# Designing a minibinder for a Microbacterium monooxygenase

The target is an antibiotic biosynthesis monooxygenase from Microbacterium sp. JB110. Its site combines a helical stretch, a proline-rich loop and a neighbouring strand, with charged residues bordering a largely hydrophobic surface.

Target sequence: MLAITTRRPSSLAGCATRRDAAMADHGTAGVLTAVVTMTVKPDREEDYLAFVTGVMETVHREEPDVLLYVMHRHPQLPHTFVWVERYASRAALEAHSGSVHMAAAFQELPQFLTAPPEILELEQSLPA

Starting binder, 84 residues: MSLEEMVRVLRRLVAGFLDHPEFLYFFTKYPIEWIERRARREGNREILEALRRLRRRLEQDVPPDPREIMEALREVEEAVRRAR

Folding the sequences together gives this model.
């Protein structure tokens, strides 16, 4: 079954168009959170964990505007992992997603997965 | 990131998933949104129309047909080149 993603319209009070880029300067107002669920082939789990550990280390080392990039094992579903990712801004998310190291990682992921990942993107709605 | 760079990311992802077309929608979602957002800000209807055709192929076929996706991608790339 195709993974379902939830679309989040901008809901800023006032002017949304020109202020999306400027929201990155307002403490946590521009922070984006992504929750990504991956279901891993049972016989590939060890290889998956080794692979994504390297990806996580690279992100932590090279991307200071990625505020959080952490994998969790799902407490109930077997072979299921949930990533919680926080980006300082939409520009940080774009830089992450468009980086050479993530492009390489994305190409390797299907070998480990039973289905496409599911993603839920969240915007922080309260300024700091 | 420039429109050209965004389109290069999109091409790399599409090309990398030709053998796994069921993953195309997930991995191309954000690059498509980046290009769409930029084209809307700049009022570039040709890019928006090309993206609409690409999105239709990704969303309506299960799994998407890689050849049709590559053709639609070429239209996006050409529209971006003309926007320079």
């Amino acid at each position: 079954m195709l993974a379902i993603t939830t679309r989040r319209p901008s809901s800023l009070a006032g002017c949304a168009t020109r202020r999306d880029a400027a929201m990155a300067d307002h403490g946590t107002a521009g922070v984006l959170t992504a929750v990504v669920t991956m279901t891993v082939k049972p016989d590939r789990e060890e290889d998956y964990l080794a692979f994504v550990t390297g990806v996580m280390e690279t992100v932590h080392r090279e991307e200071p505007d990625v505020l959080l990039y952490v994998m969790h094992r799902h407490p109930q579903l077997p072979h299921t992992f949930v990533w919680v990712e926080r980006y300082a801004s939409r520009a940080a998310l774009e830089a992450h997603s468009g980086s050479v190291h993530m492009a390489a990682a994305f190409q390797e992921l299907p070998q480990f997965l039973t289905a496409p990942p599911e993603i839920l993107e969240l915007e922080q709605s309260l300024p700091a | 990131m420039s429109l050209e760079e965004m389109v290069r990311v999109l091409r790399r992802l599409v090309a990398g998933f030709l053998d796994h077309p069921e993953f195309l929608y997930f991995f191309t979602k954000y690059p498509i949104e980046w290009i769409e957002r930029r084209a809307r800000r700049e009022g570039n209807r040709e890019i928006l129309e090309a993206l609409r055709r690409l999105r239709r192929r990704l969303e309506q076929d299960v799994p998407p047909d890689p050849r049709e996706i590559m053709e639609a991608l070429r239209e996006v790339e050409e529209a971006v080149r003309r926007a320079r």

Every structure and binding effect described here is predicted by computation, not measured. Each trial edits the parent, the best design up to that point, and is compared with it.

## Helix 2 and the aromatic contacts

What does K29L/R37E do? In the binder's helix 2, K29 has no lasting target contact, while R37 lies against the similarly charged target R90.

Result: The variant scores below the parent and cannot be placed reliably on the target. Putting an acid beside R90 looks chemically attractive, but its effect cannot be separated from that of K29L.

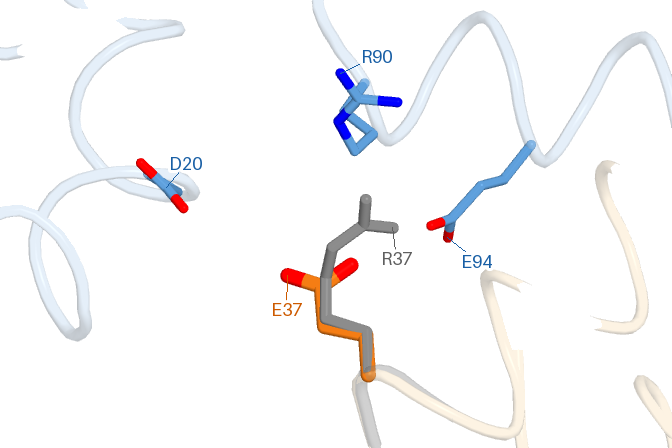
R37E overlaid on the parent's pose near target R90 and E94, with the old side chain gray, the new one orange and target residues blue. Throughout, dashed lines are the polar contacts of just the one model drawn; the description keeps to bonds found in a majority of the models.

What happens with K29V alone, which replaces that free binder lysine with a small, branched side chain?

Result: The edit is predicted to destabilize the complex, and the binding arrangement becomes uncertain. The contacts do not explain this.

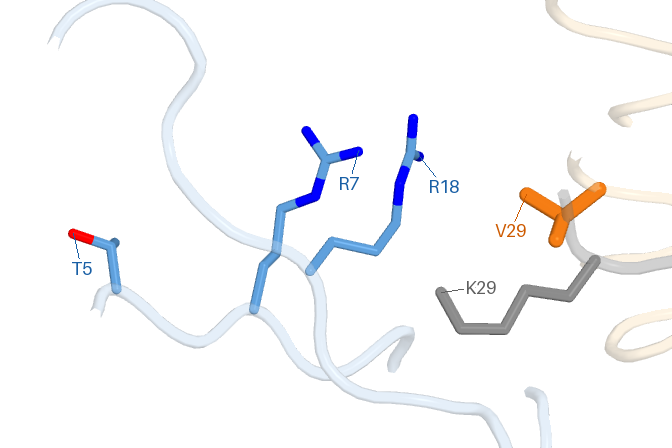
K29V with target T5, R7 and R18.

How does F27I/R37Q fare? Binder F27, in helix 2, rests on the hydrophobic target residues F106 and L109, and binder R37 adjoins target R90.

Result: It scores below the parent, with no dependable placement. Isoleucine may fit the hydrophobic patch less well, or the arginine may be useful despite its positive neighbour.

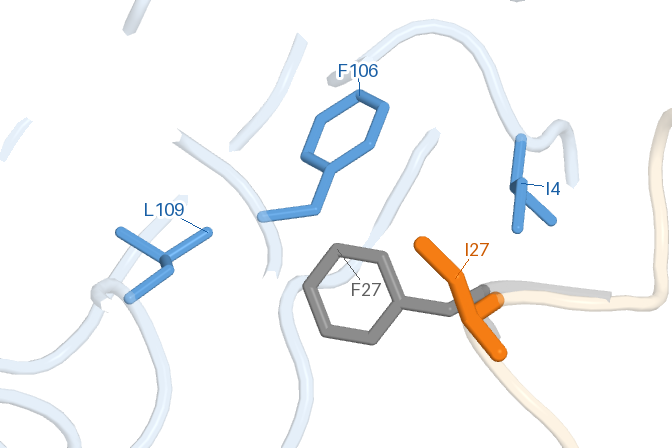
F27I with target F106 and L109.

What follows from F17Y, which adds a hydroxyl to a ring in binder helix 1 that touches target F106, Q107 and P110?

Result: Destabilization is predicted, and the binder's position is unresolved. The hydroxyl may add bulk or polarity where this surface has little room for either.

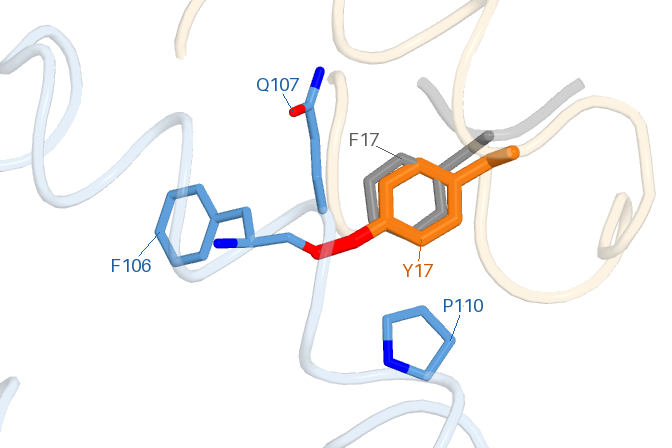
F17Y with target F106, Q107 and P110.

What about H20Y, in the loop between binder helices 1 and 2, where histidine leans on target P110?

Result: The variant scores about level with the parent and is not kept. Tyrosine meets the same proline, suggesting that either flat ring can cover it.

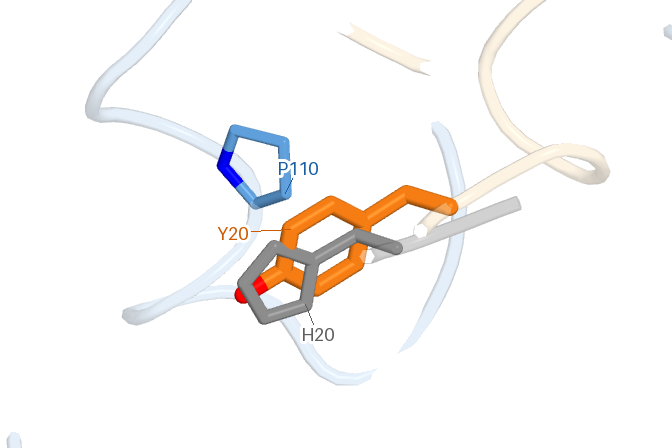
H20Y with target P110.

How does M1L/F23L compare? Binder M1 touches target E94, while F23, early in helix 2, nestles among target P110, L113, A115, P116 and P117.

Result: The pair scores below the parent and yields no trustworthy binding geometry. Leucine may cover the proline-rich loop less fully than a broad ring does, although M1L could contribute.

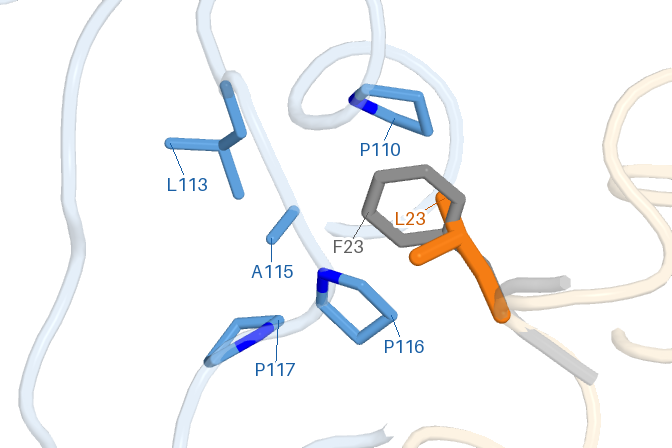
F23L overlaid on the parent's pose, with target P110, L113, A115, P116 and P117.

What is the effect of F17Y/F27Y/E33D? Both binder rings contact target F106, and E33, in helix 2, sits near another acid, target E121.

Result: These edits are predicted to destabilize the complex, leaving its arrangement in doubt. F17Y already scores below the parent by itself, so little can be concluded about the other two.

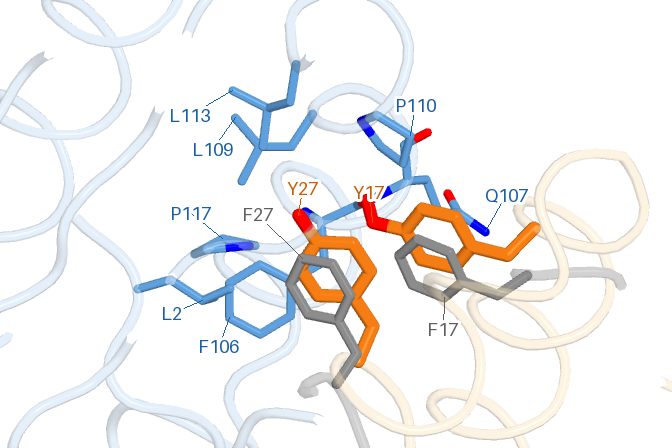
F27Y and F17Y with target F106, Q107, L109 and P110.

What comes of E22L/F23R/R37Y? Along binder helix 2, E22 grazes target P116, F23 occupies the proline-rich loop, and R37 meets target R90.

Result: The variant scores far below the parent, and no reliable pose emerges. Putting a charge into the nonpolar seat of F23 is a plausible cause, though it is not tested separately.

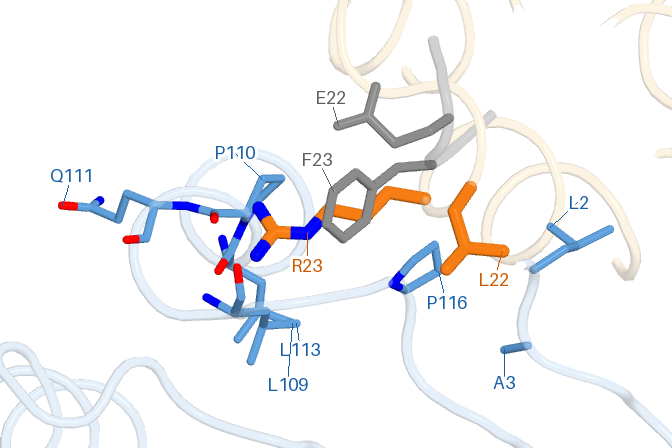
F23R and E22L overlaid on the parent's pose, with target P110, L113 and P116.

What does F17L do, exchanging the binder ring beside target F106, Q107 and P110 for a smaller aliphatic side chain?

Result: It scores far above the parent and becomes the new parent. The binder shifts, and L17 retains only the contact with P110. Binder L13 now reaches target A103, while binder W34 leaves target S97 and G98. Taken with F17Y, this suggests that an aromatic ring is too bulky here and that leucine lets the helices settle more favorably, even though it touches less of the target itself.

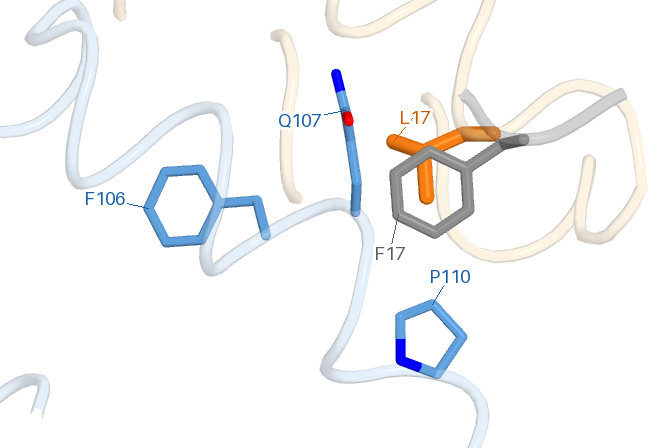
F17L with target F106, Q107 and P110.

## The target's strand and helical face

How does F26K/P31A fare? In binder helix 2, F26 covers target P117 and the strand residue I119, while P31 rests against target S97.

Result: Strong destabilization is predicted, with no well-defined placement. Losing the ring's hydrophobic cover, the proline's influence on helix shape, or both could be responsible.

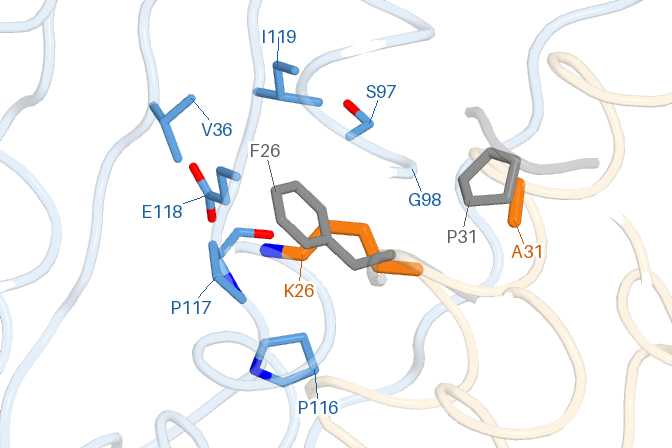
F26K and P31A overlaid on the parent's pose, with target S97, G98, P117 and I119.

What about H20Y/F26K, which alters the binder's histidine on target P110 and its phenylalanine on target P117 and I119?

Result: This pair scores far below the parent and cannot be positioned with confidence. Since H20Y made little difference in the starting design, suspicion falls on the lysine, at least in this parent.

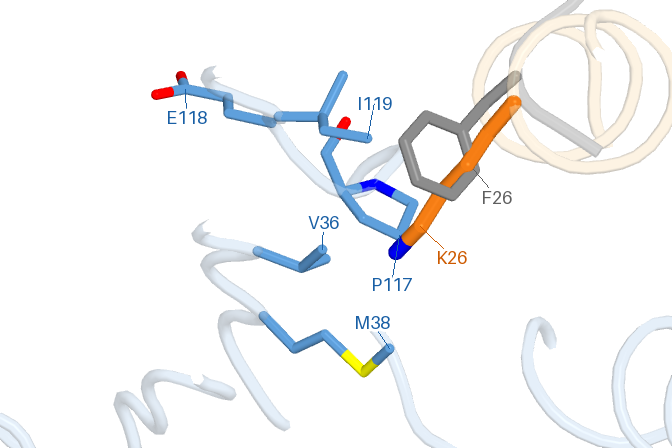
F26K overlaid on the parent's pose, with target V36, P117, E118 and I119.

What happens when L13A/W34G shrinks two binder side chains? L13, in helix 1, contacts target A103 and F106, and W34, in helix 2, lies on target E94.

Result: The edits are predicted to stabilize the complex greatly, and both are carried forward. A13 still meets A103, while G34 only brushes E94. The binder moves, so its V9 trades target G98 for V100, its P31 gains target G98, and its E33 reaches target E94. Removing bulk probably allows a closer fit to the target's helical face, but neither edit can be credited alone.

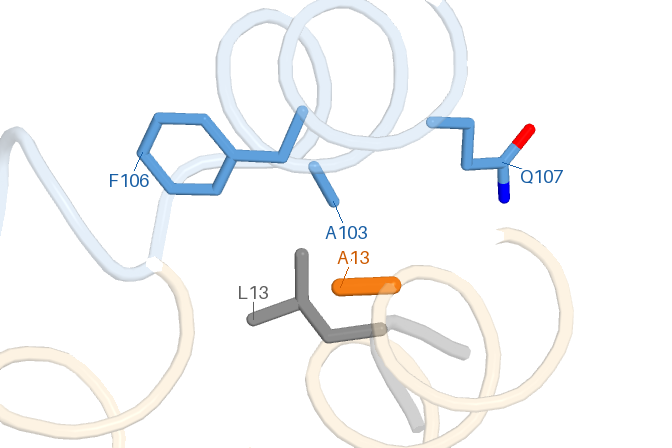
L13A with target A103, F106 and Q107.

What follows from R37Y alone? Binder R37 remains near target R90 and now forms a salt bridge with target E94.

Result: The variant scores far below the parent. Tyrosine finds no steady partner, and the binder shifts, losing its contacts with target V100, A103 and G98. The salt bridge seems to help hold the binder against this face, outweighing any repulsion from R90.

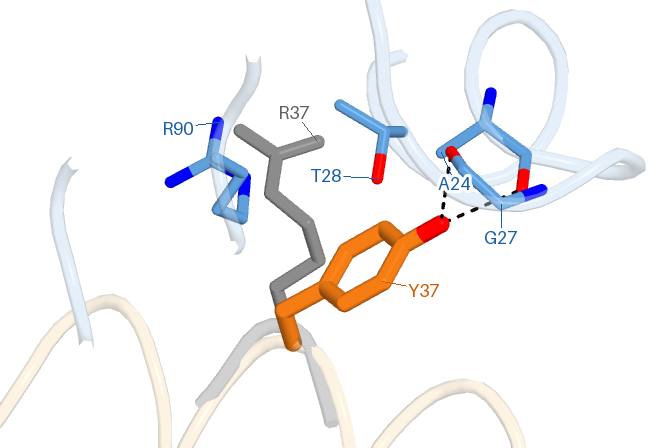
R37Y with target A24, G27, T28 and R90, the parent overlaid on the variant's pose.

How does F27P/K29V/Y30T compare? Binder F27 contacts target F106, L109, P110 and P117, and binder K29 skims target E121. Further along helix 2, Y30 lies against target L93, I119 and E121, hydrogen bonding to the last.

Result: Predicted stability is about unchanged, and the parent stays. P27 keeps F106, V29 lightly touches I119 and E121, and T30 meets target L93, E94 and S97. Helix 1 gives up target V100, A103 and Q107 for contacts with E94 and G98. The shifted pose may compensate for the missing rings, so this does not show that they are idle in the parent.

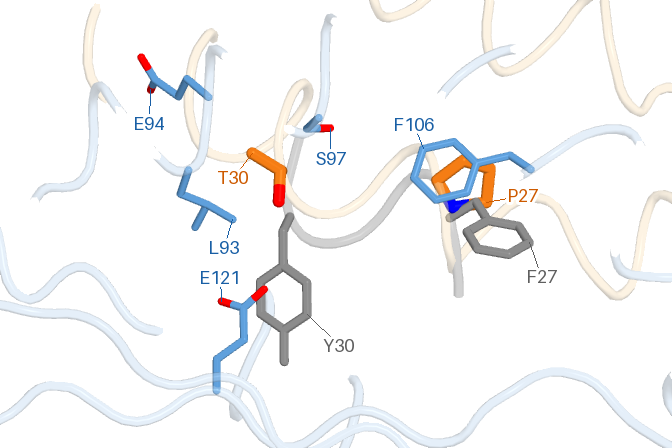
Y30T and F27P with target L93, E94, S97, F106 and E121, the parent overlaid on the variant's pose.

What is the effect of R12G/D19K/P31A? Binder R12, in helix 1, has a backbone hydrogen bond with target Q107. The binder's loop residue D19 has no regular partner, and its P31 sits against target S97 and G98.

Result: The combination is predicted to destabilize the complex severely. G12 scarcely reaches Q107, and neither K19 nor A31 holds a contact. In the altered pose, binder V9 loses target V100 and binder F23 loses target P117. Removing the Q107 bond or the proline's close fit could explain the decline, though the charge reversal at position 19 may also matter.

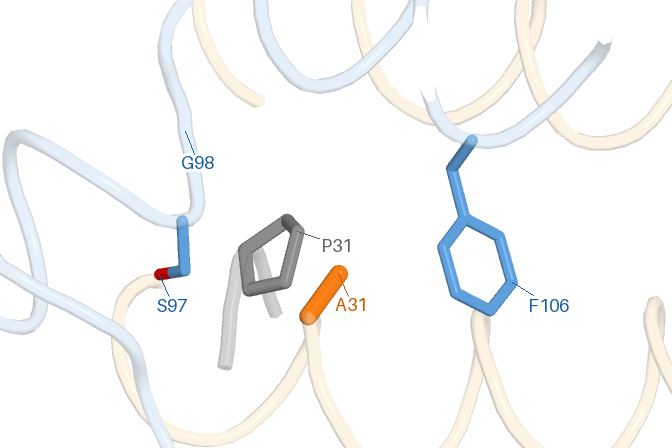
P31A with target S97, G98 and F106.

What does H20Y/F26K do in the present parent, where binder H20 still touches target P110 and binder F26 covers target P117 and I119?

Result: It scores about the same as the parent and is not adopted. Y20 contacts target P110 and Q111, and K26 hydrogen bonds to the backbone of P117, while binder Y30 loses its packing against target I119 and E121. The same edits scored far below their parent before L13A/W34G, so the repositioned binder may offer lysine a polar partner that it previously lacked.

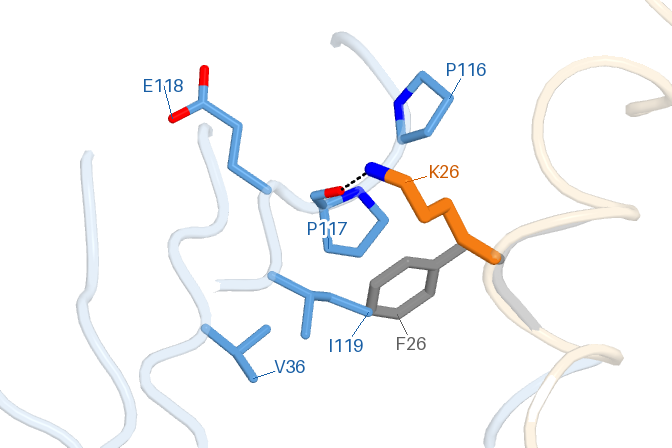
F26K with target P116, P117, E118 and I119.

## The polar rim and the proline-rich loop

What comes of V9T/E33D/V62D? Binder V9, in helix 1, touches target V100, and binder E33 presses against target E94 despite their shared charge. V62, in a binder loop, has no persistent target contact.

Result: The variant scores above the parent and replaces it. T9 and D33 keep the same partners, and D62 stays unengaged, so the contacts offer no clear explanation. Threonine preserves valine's branched shape, and a shorter acid might ease repulsion from E94, but no edit is isolated.

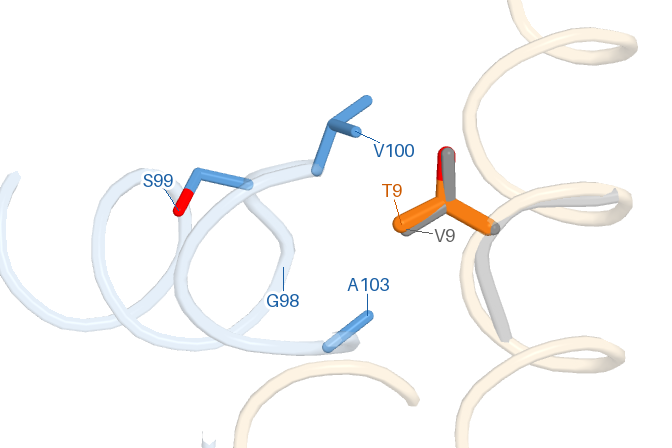
V9T with target G98, S99, V100 and A103.

How does A13S/R37A fare? Binder A13 meets target A103, while binder R37 lies near target R90, rests on A91 and pairs with the charge of E94.

Result: The pair is predicted to destabilize the complex. S13 makes only glancing contact with target A103, F106 and Q107, and A37 hardly reaches E94. Loss of the salt bridge is a likely cause, consistent with R37Y, although serine may also suit the nonpolar A103 less well.

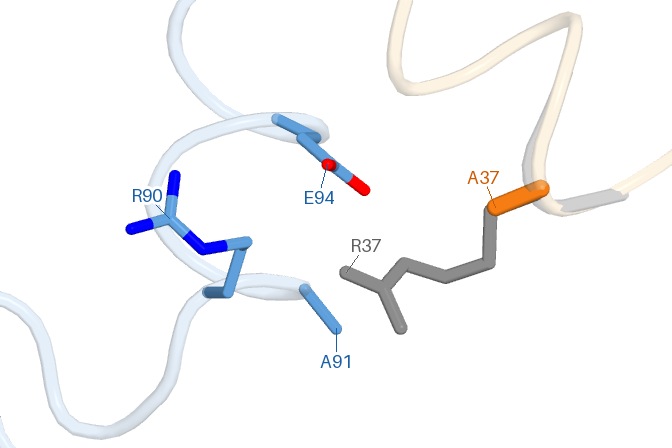
R37A with target R90, A91 and E94.

What happens with F23Y/F26L/P31S? Binder F23 fills the target's proline-rich loop, F26 covers target P117 and I119, and P31 adjoins target S97 and G98.

Result: It scores far below the parent. Y23 stays at the loop and hydrogen bonds to the backbone of target A115, L26 contacts target F106 and I119, and S31 just grazes S97. As the binder shifts, helix 1 loses its hydrogen bond with target Q107 and its contacts with A103 and P110. The added bond apparently cannot offset this wider rearrangement, which any of the edits might drive.

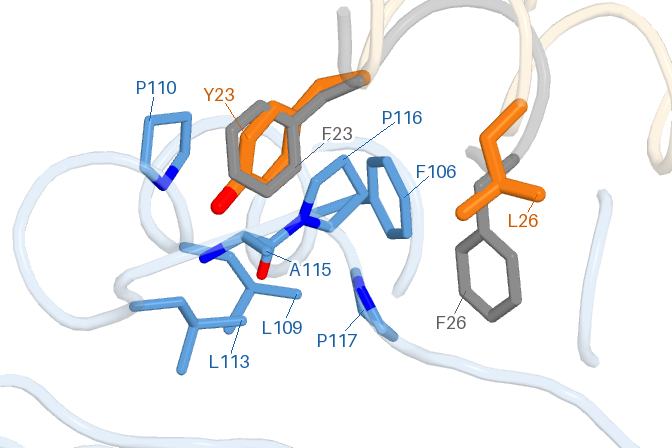
F23Y and F26L with target F106, P110, A115, P116 and P117.

## The whole interface

The best design carries V9T/L13A/F17L/E33D/W34G/V62D. It scores far above the starting binder, and its interface is predicted with confidence.

Final sequence: MSLEEMVRTLRRAVAGLLDHPEFLYFFTKYPIDGIERRARREGNREILEALRRLRRRLEQDDPPDPREIMEALREVEEAVRRAR

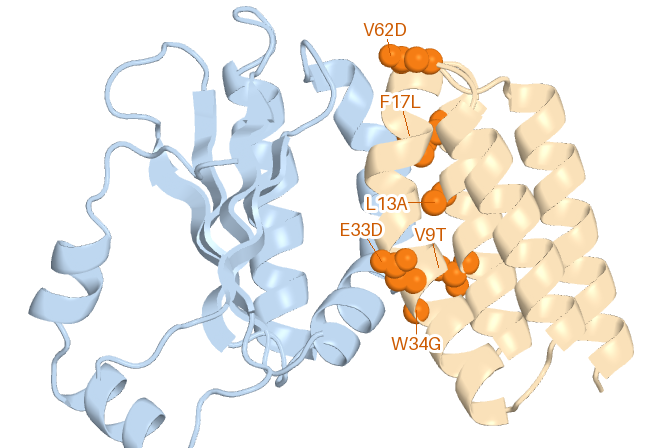
The final complex, with the target pale blue, the binder pale orange and side chains that differ from the start as orange spheres.

What does this target want from a binder? The predictions favor a hydrophobic face on helix 2, with binder F23 in the target's proline-rich loop, F26 on target P117 and I119, F27 on target F106 and L109, and Y30 hydrogen bonded to target E121. Every variant replacing binder F23, or binder P31 beside target S97 and G98, scores below its parent, though neither is edited alone. Positions 26, 27 and 30 can accept other side chains in particular combinations, without a predicted gain.

Elsewhere, the predictions favor modest size: leucine at binder position 17 against target P110, and alanine at 13 together with glycine at 34 along the target's helical face. At the rim, they favor keeping binder R37 for its salt bridge to target E94 and, less certainly, the backbone hydrogen bond between binder R12 and target Q107. Binder T9, D33 and D62 are supported only as a group. The choices to avoid, by these predictions, are an aromatic ring at 17, bulky side chains at both 13 and 34, loss of the arginine at 37, and probably a charged or polar group at 23.